Mutating an antibody Fv against a tail assembly chaperone

The starting design is an antibody Fv, with a heavy chain (HC) and a light chain (LC), directed at a tail assembly chaperone from Lactobacillaceae. All structures and binding effects here are computed, and none is measured.

Target sequence: MLKLDLRNKDGKVEHFQETFVPALKLIEGLKLTPENFPDLDESDWMEKNAEFMASCFEDKSVTKQRILDGVAAWDFNKVFNTFNQQLFGIDPKKVAASESAEKKH

Starting design: VH: EVQLVQSGAEVKKPGSSVKVSCKASGYFFTQFPIHWVRQAPGQGLEWIGYIEPLLGDKKYAQKFQGRVTLTSDKSTSTAYMELSSLRSEDTAVYYCARIKSGKKRRLVWGQGTTVTVSS VL: DIQMTQSPSSLSASVGDRVTITCRASEHIGKSLSWYQQKPGKVPKLLIYNADSLEEGVPSRFSGSGSGTDFTLTISSLQPEDVATYYCQHNDFRYLTFGQGTRLEIK

Backbone model:
Amino acid sequence: MLKLDLRNKDGKVEHFQETFVPALKLIEGLKLTPENFPDLDESDWMEKNAEFMASCFEDKSVTKQRILDGVAAWDFNKVFNTFNQQLFGIDPKKVAASESAEKKH
Amino acid sequence: EVQLVQSGAEVKKPGSSVKVSCKASGYFFTQFPIHWVRQAPGQGLEWIGYIEPLLGDKKYAQKFQGRVTLTSDKSTSTAYMELSSLRSEDTAVYYCARIKSGKKRRLVWGQGTTVTVSS
Amino acid sequence: DIQMTQSPSSLSASVGDRVTITCRASEHIGKSLSWYQQKPGKVPKLLIYNADSLEEGVPSRFSGSGSGTDFTLTISSLQPEDVATYYCQHNDFRYLTFGQGTRLEIK
Repeated sequence: MLKLDLRNKDGKVEHFQETFVPALKLIEGLKLTPENFPDLDESDWMEKNAEFMASCFEDKSVTKQRILDGVAAWDFNKVFNTFNQQLFGIDPKKVAASESAEKKH
Repeated sequence: EVQLVQSGAEVKKPGSSVKVSCKASGYFFTQFPIHWVRQAPGQGLEWIGYIEPLLGDKKYAQKFQGRVTLTSDKSTSTAYMELSSLRSEDTAVYYCARIKSGKKRRLVWGQGTTVTVSS
Repeated sequence: DIQMTQSPSSLSASVGDRVTITCRASEHIGKSLSWYQQKPGKVPKLLIYNADSLEEGVPSRFSGSGSGTDFTLTISSLQPEDVATYYCQHNDFRYLTFGQGTRLEIK
């Protein structure tokens, strides 16, 4: 499940979610690497990441521009990192527990 | 602004291990590999390896294979380099570095961590 | 694996001299080569990117040339503040490859 919270033009936070994301988006997300896009600068990456996040929602009101306008500047890296954890099924609690179990064996 | 901030200097005995941290900020930590490089006194720059933080993919220079472990913590945007079985020849400044995207492909360096291996 | 070989390993020159440092790649790398200046206790500083493009704030006495496997860094008129070690560097995001360095001193 993907969740995204975006501030609208009235200053209210709107809550978006997606319960089905095609497996194709995993492939697209894994290809978002500097090796594959060596000429993108840091601002280009911000736009690329916003575009990718928007593409994962069937709700077409969730656009690149809506994301760039609706996320506070100091939160954008955190929002994208959370999005990646949701998309790739990476649960920080699950990963930490698995690593601890391996160490304890 | 992309920044890499490393842990402080370490003095170690031969045969022990050292773990150096590199906290990243100002970019999308999981999209860019972190490289580790060292420089012994009066010597050149020596590549140790890299880690790609999203899935934990890593590669080590052959010289360090079996003694180095690269890890990362996505929740804190921190990369780690652990070097075991330390010898006096491992005395060096250890850097983390990231290749900044764009046409220039600049290196962003951490400030360096001095590791001294002595009895 | 691509290797970068610099020449010379060290050199000594007078203020005002023209200085030339060369770098050879073991494979064809196009123009994917950078030149760095490193002073003791400092991280390397970018001088030249894409073989021949001058970084912002770098004095115009520095220039680079070459393509393919053979590259040159030139200082047209050596200044006292140019005493440093110089490195060529190639990367493809999965590797960092440095030349062994060239130590430059004033006579």

Numbering runs sequentially along each chain. Antibody residues carry HC or LC, and unprefixed residues belong to the target. CDR-H1 lies against helical residues around target W45 and F80, while CDR-H2 reaches target L30 and F88. CDR-H3 meets target P38, L40 and E42, and CDR-L3 covers the loop at target P34 and E35. Each mutant is built from, and compared with, the best design so far, called the current lead.

1. The first mutant is HC L54N/S101R/R105Y. HC L54 rests on target F88, HC S101 hydrogen-bonds to E42, W45 and the L40 backbone, and HC R105 grazes P38 and D39. The complex is predicted to be far less stable. No reliable pose emerges, so the cause is uncertain, though arginine may be too large for the site serine fills.

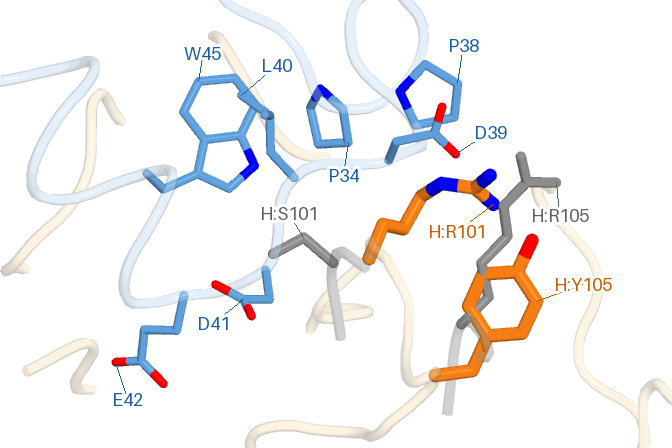
HC S101R/R105Y near target P38, D39, L40, E42 and W45, with old side chains gray, new ones orange and target residues blue. In every panel, a dashed line is a polar contact in that particular model; a bond that most other predictions lack is treated as absent in the text.

2. Next, HC S101A is paired with LC F93W. The serine has its hydrogen bonds around target E42, and the phenylalanine lies on P34 and P38. In the model, the pair helps binding and becomes the current lead. HC A101 nestles against D41 and E42, with a backbone hydrogen bond to E42, and LC W93 covers P34 and E35. HC G102 loses its bond to P38. Better packing may outweigh the lost hydrogen bonds, but neither mutation can be credited alone.

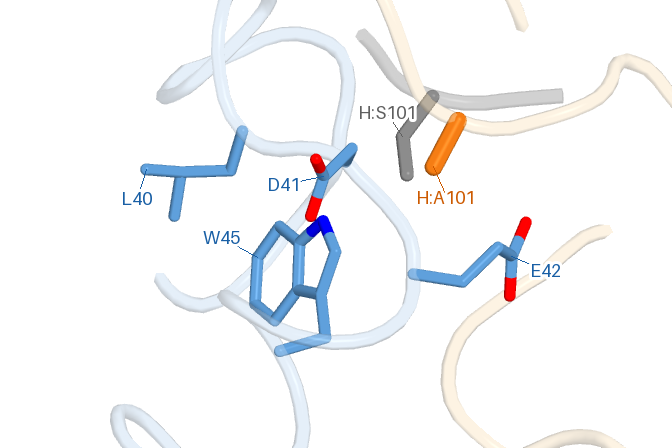
HC S101A beside target L40, D41, E42 and W45.

3. HC F28Y/R98F is combined with LC R94F. HC F28 sits among target W45, M46, F76 and F80, while HC R98 and LC R94 form salt bridges with E42 and E35, respectively. Predicted affinity falls sharply, and the mutant cannot be placed with confidence. Removing the positive partners of both glutamates is a plausible cause.

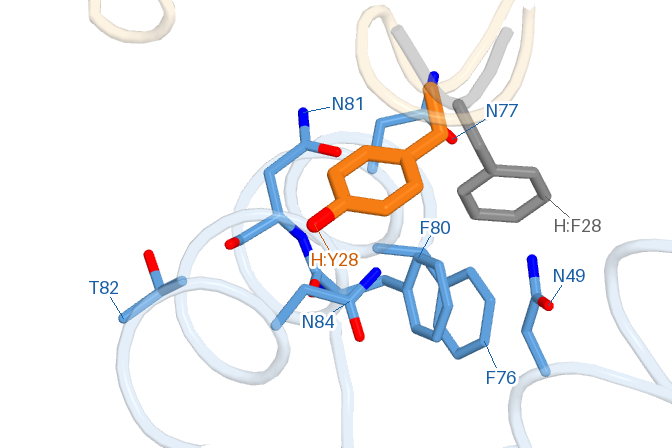
HC F28Y, laid onto the current lead's pose, near target F76, N77, F80 and N81.

4. HC K100Y replaces a CDR-H3 lysine that leans on target E42. One would expect this mutant to bind about as tightly as the current lead, which is kept. Tyrosine also leans on E42, although HC T30 loses a hydrogen bond to N81 and HC L54 leaves N84. The lysine's charge appears dispensable.

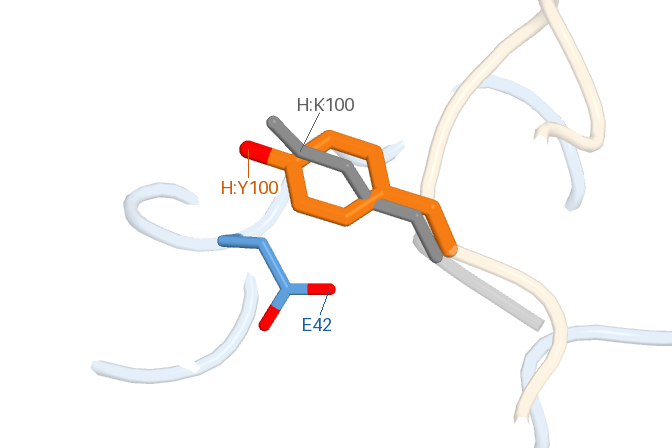
HC K100Y next to target E42.

5. HC K100Y/A101N changes the same lysine and the alanine that fits against target D41 and E42. The modelled complex is less stable. HC N101 bonds to the L40 backbone and HC G102 regains P38, but alanine's contacts vanish and HC Y100 only brushes E42. Since tyrosine alone is neutral, asparagine is the likely cause, perhaps because it keeps the loop from settling against E42.

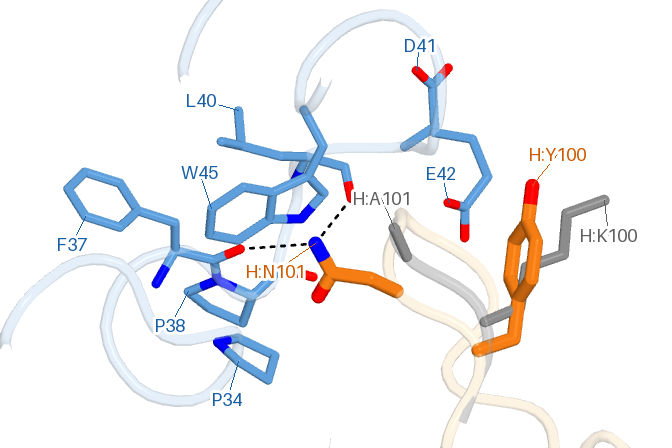
HC K100Y/A101N with target P38, L40, D41 and E42.

6. HC K100G removes the side chain that lies along target E42. By computation this helps binding, and the mutation is carried forward. Glycine scarcely reaches E42, so the contacts do not explain the gain. Its backbone freedom may let CDR-H3 adopt a shape less accessible with lysine or tyrosine.

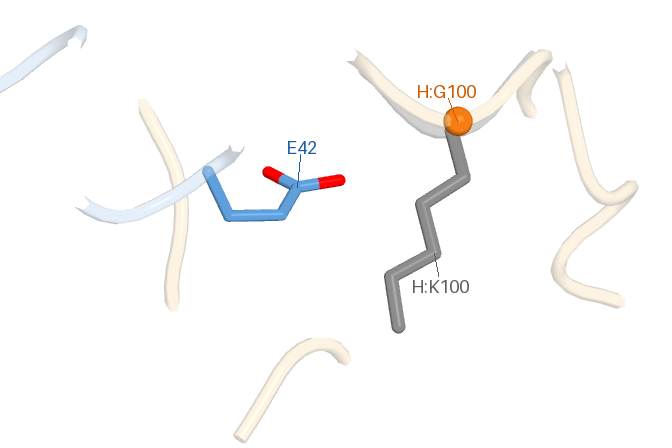
HC K100G beside target E42.

7. HC Q31M alters a CDR-H1 glutamine that touches target W45 and F80 and hydrogen-bonds to N49 and the L32 backbone. The mutation is predicted to diminish affinity. Methionine contacts W45, N49 and F80 but cannot reproduce the amide's bonds. HC F32 also leaves W45, and HC A101 loses its bond to E42. This site seems to need polar pairing as well as packing.

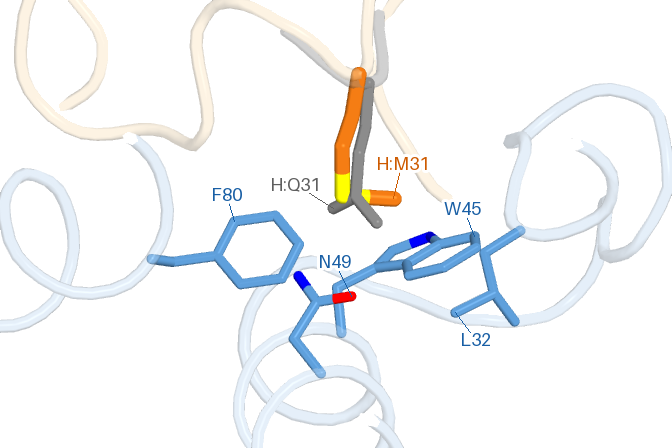
HC Q31M among target L32, W45, N49 and F80.

8. In HC F28M/G102E, the phenylalanine starts in the patch around target W45 and F80, and the glycine bonds backbone to backbone with L40. One would expect weaker binding than with the current lead. HC M28 reaches only F80 and N81, while HC E102 gives up the L40 bond and sits against D41. HC Q31 loses its L32 bond too. Glutamate may be unwelcome beside this acidic loop, although its effect is not isolated.

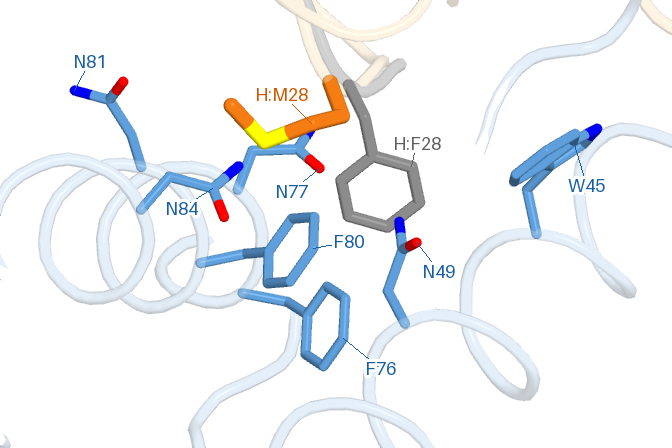
HC F28M near target W45, F76, F80 and N81.

9. HC F32G/L54F/A101L changes residues that contact target P34 and W45, F88, and D41 and E42, respectively. The computed complex is much less stable. HC G32 makes no lasting contact, HC L101 moves onto P34 and W45, and HC F54 spans L30 and F88. The pose shifts, and HC F28 leaves W45 and M46. Leucine seems a poor stand-in for the missing ring, though any of the mutations could contribute.

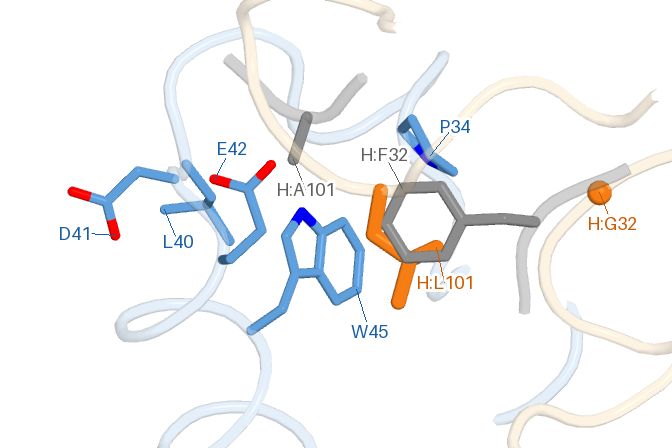
HC F32G/A101L around target P34, D41, E42 and W45.

10. HC Q31T/G102I replaces the glutamine bonded to target L32 and N49 and the glycine bonded to L40. In the prediction, this hurts binding badly. HC T31 keeps the N49 bond and touches P34 and W45, but misses L32 and F80. HC I102 meets D41 without bonding to L40, and HC A101 loses its E42 bond. Both branched side chains probably fit poorly where the target's backbone is being recognized.

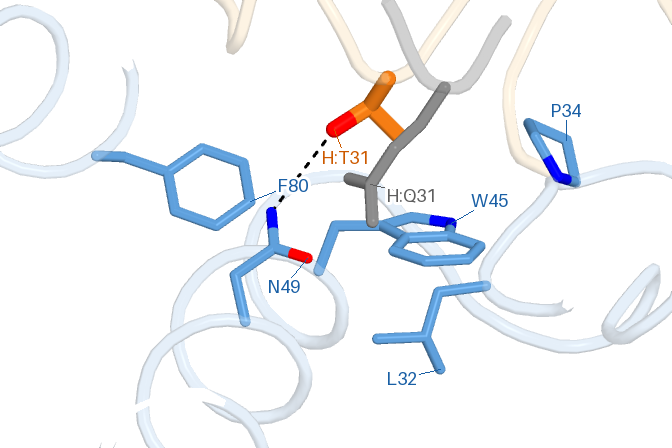
HC Q31T with target L32, P34, W45, N49 and F80.

11. HC G26K/F28W/F32G reworks CDR-H1. HC G26 skims target N77, HC F28 lies between W45 and F80, and HC F32 rests on P34 and W45. Modelled affinity drops steeply, and no trustworthy pose is found. HC F32G is shared with mutant 9, which suggests, without proving, that this ring matters.

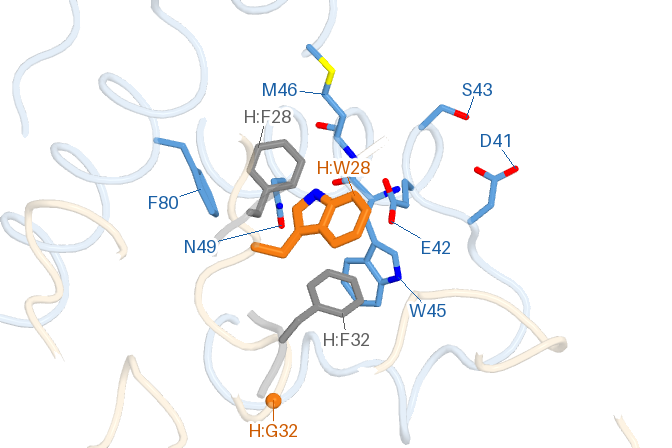
HC F28W/F32G near target E42, W45, M46 and F80.

12. LC W93D swaps out the CDR-L3 tryptophan covering target P34 and E35. One would expect this mutant to bind far more weakly. Aspartate loses P34 and puts a negative charge close to E35. The pose moves, the salt bridge from LC R94 to E35 breaks, and HC F28 leaves W45. Repulsion and lost aromatic packing probably act together.

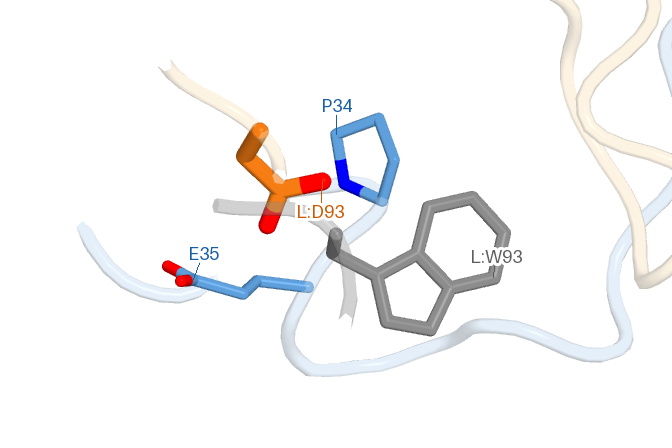
LC W93D beside target P34 and E35.

13. HC T30R accompanies LC W93P. The threonine lightly touches target N81 and N84, and the tryptophan lies over P34 and E35. The complex is predicted to be less stable. HC R30 hydrogen-bonds to N81, and LC P93 contacts P34, E35 and P38, but the antibody shifts and HC F28 loses W45, M46 and F76. The new contacts apparently do not make up for the displacement.

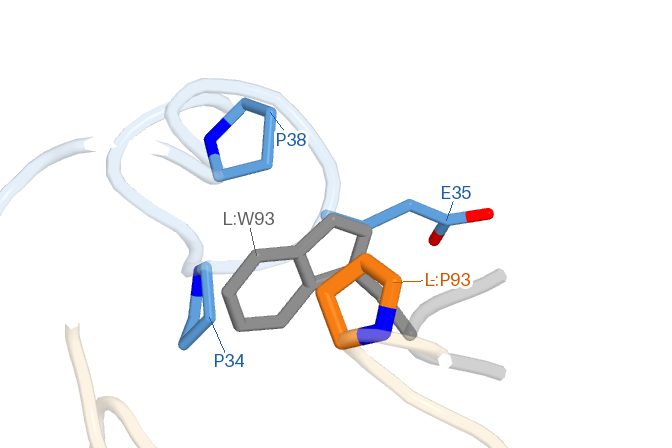
LC W93P with target P34, E35 and P38.

14. HC T30I/L55K changes that same threonine, at the edge of target N81 and N84, and a CDR-H2 leucine resting on target L30. The calculation indicates that this helps binding, making it the current lead. HC I30 settles against F80 and N84, HC K55 keeps the L30 contact, and HC L54 now reaches L30 too. Added nonpolar packing is a reasonable explanation for the pair's gain.

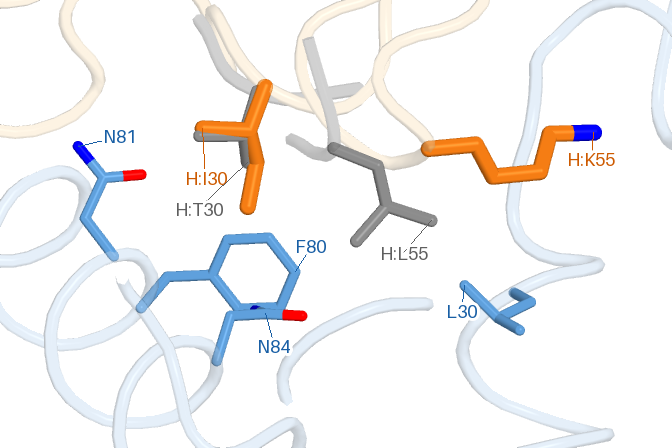
HC T30I/L55K near target L30, F80, N81 and N84.

15. HC F28S/E52L is joined by LC G30D. HC F28 contacts target W45, M46, F76, N77 and F80, HC E52 just reaches T33, and LC G30 has no stable partner. The combination is predicted to enhance affinity and becomes the current lead. HC S28 retains only F80, while HC L52 and LC D30 add no contacts. HC G26 gains a backbone hydrogen bond to N77, and HC I30 moves from F80 to F88. A smaller side chain may let CDR-H1 reseat, but the contacts do not establish which mutation helps.

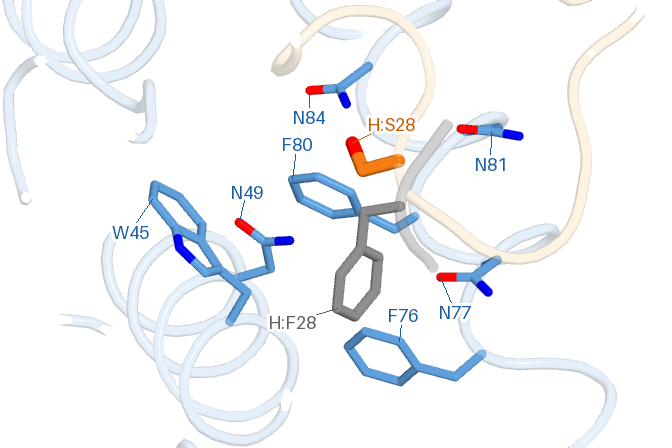
HC F28S near target W45, F76, N77 and F80.

16. HC I30M/Q31M replaces the isoleucine on target N84 and F88 and the glutamine bonded to L32 and N49. One would expect it to bind more weakly than the current lead. HC M30 keeps its contacts and adds I90, but HC M31 merely touches L32. As in mutant 7, losing the glutamine's hydrogen bonds is the likely cost.

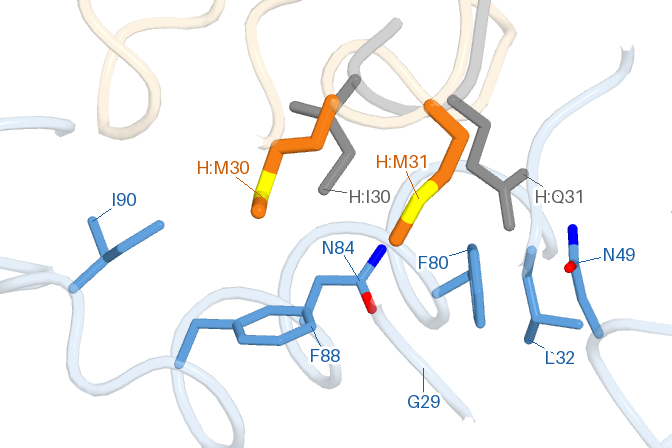
HC I30M/Q31M with target L32, N49, N84, F88 and I90.

17. HC L54P is paired with LC D92S. The leucine bridges target L30 and F88, whereas the aspartate makes no persistent contact. The modelled complex is less stable. HC P54 hardly reaches either partner, and LC S92 stays out of contact. Proline is probably too short to fill this hydrophobic site, though the LC mutation may also contribute.

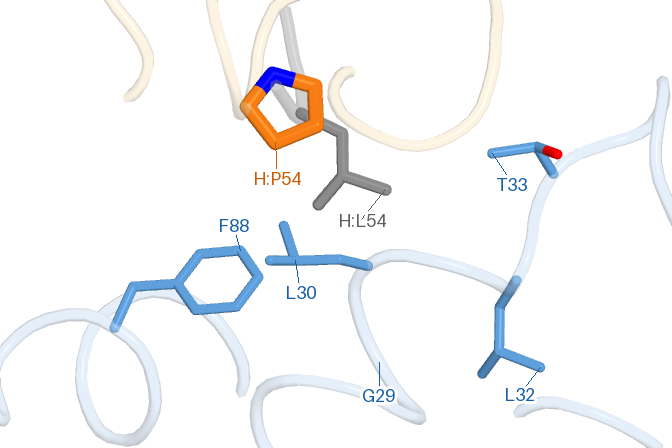
HC L54P near target L30 and F88.

The best design overall is mutant 15, carrying HC F28S/T30I/E52L/L55K/K100G/S101A and LC G30D/F93W. It is predicted to bind far better than the start, with a confidently modelled interface. That interface includes framework contacts, among them a salt bridge from HC K23 to target E102.

Final design: VH: EVQLVQSGAEVKKPGSSVKVSCKASGYSFIQFPIHWVRQAPGQGLEWIGYILPLKGDKKYAQKFQGRVTLTSDKSTSTAYMELSSLRSEDTAVYYCARIGAGKKRRLVWGQGTTVTVSS VL: DIQMTQSPSSLSASVGDRVTITCRASEHIDKSLSWYQQKPGKVPKLLIYNADSLEEGVPSRFSGSGSGTDFTLTISSLQPEDVATYYCQHNDWRYLTFGQGTRLEIK

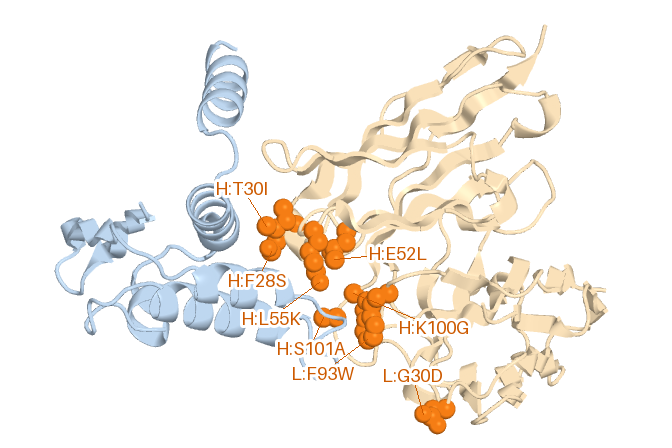
The whole final complex, with the target pale blue, the antibody pale orange and side chains that differ from the start as orange spheres.

For this target, the predictions favor glutamine at HC 31, bonding to target L32 and N49, and aromatic rings at HC 32 and LC 93 around target P34. They favor nonpolar side chains at HC 30 and HC 54 against target F88, and arginines at HC 98 and LC 94 to pair with target E42 and E35. CDR-H3 does best with small residues, glycine, alanine and glycine at HC 100 to 102, which bring its backbone close to target L40 and E42. HC 28 can be small despite the original ring's broad contacts.

The predictions argue against negative charge beside target E35, bulky residues at HC 101 and 102, and loss of the HC 31 amide or the HC 32 ring. The evidence is firmest for HC 31, HC 100 and LC 93, where mutations are tested singly, and the remaining preferences are inferred from combinations.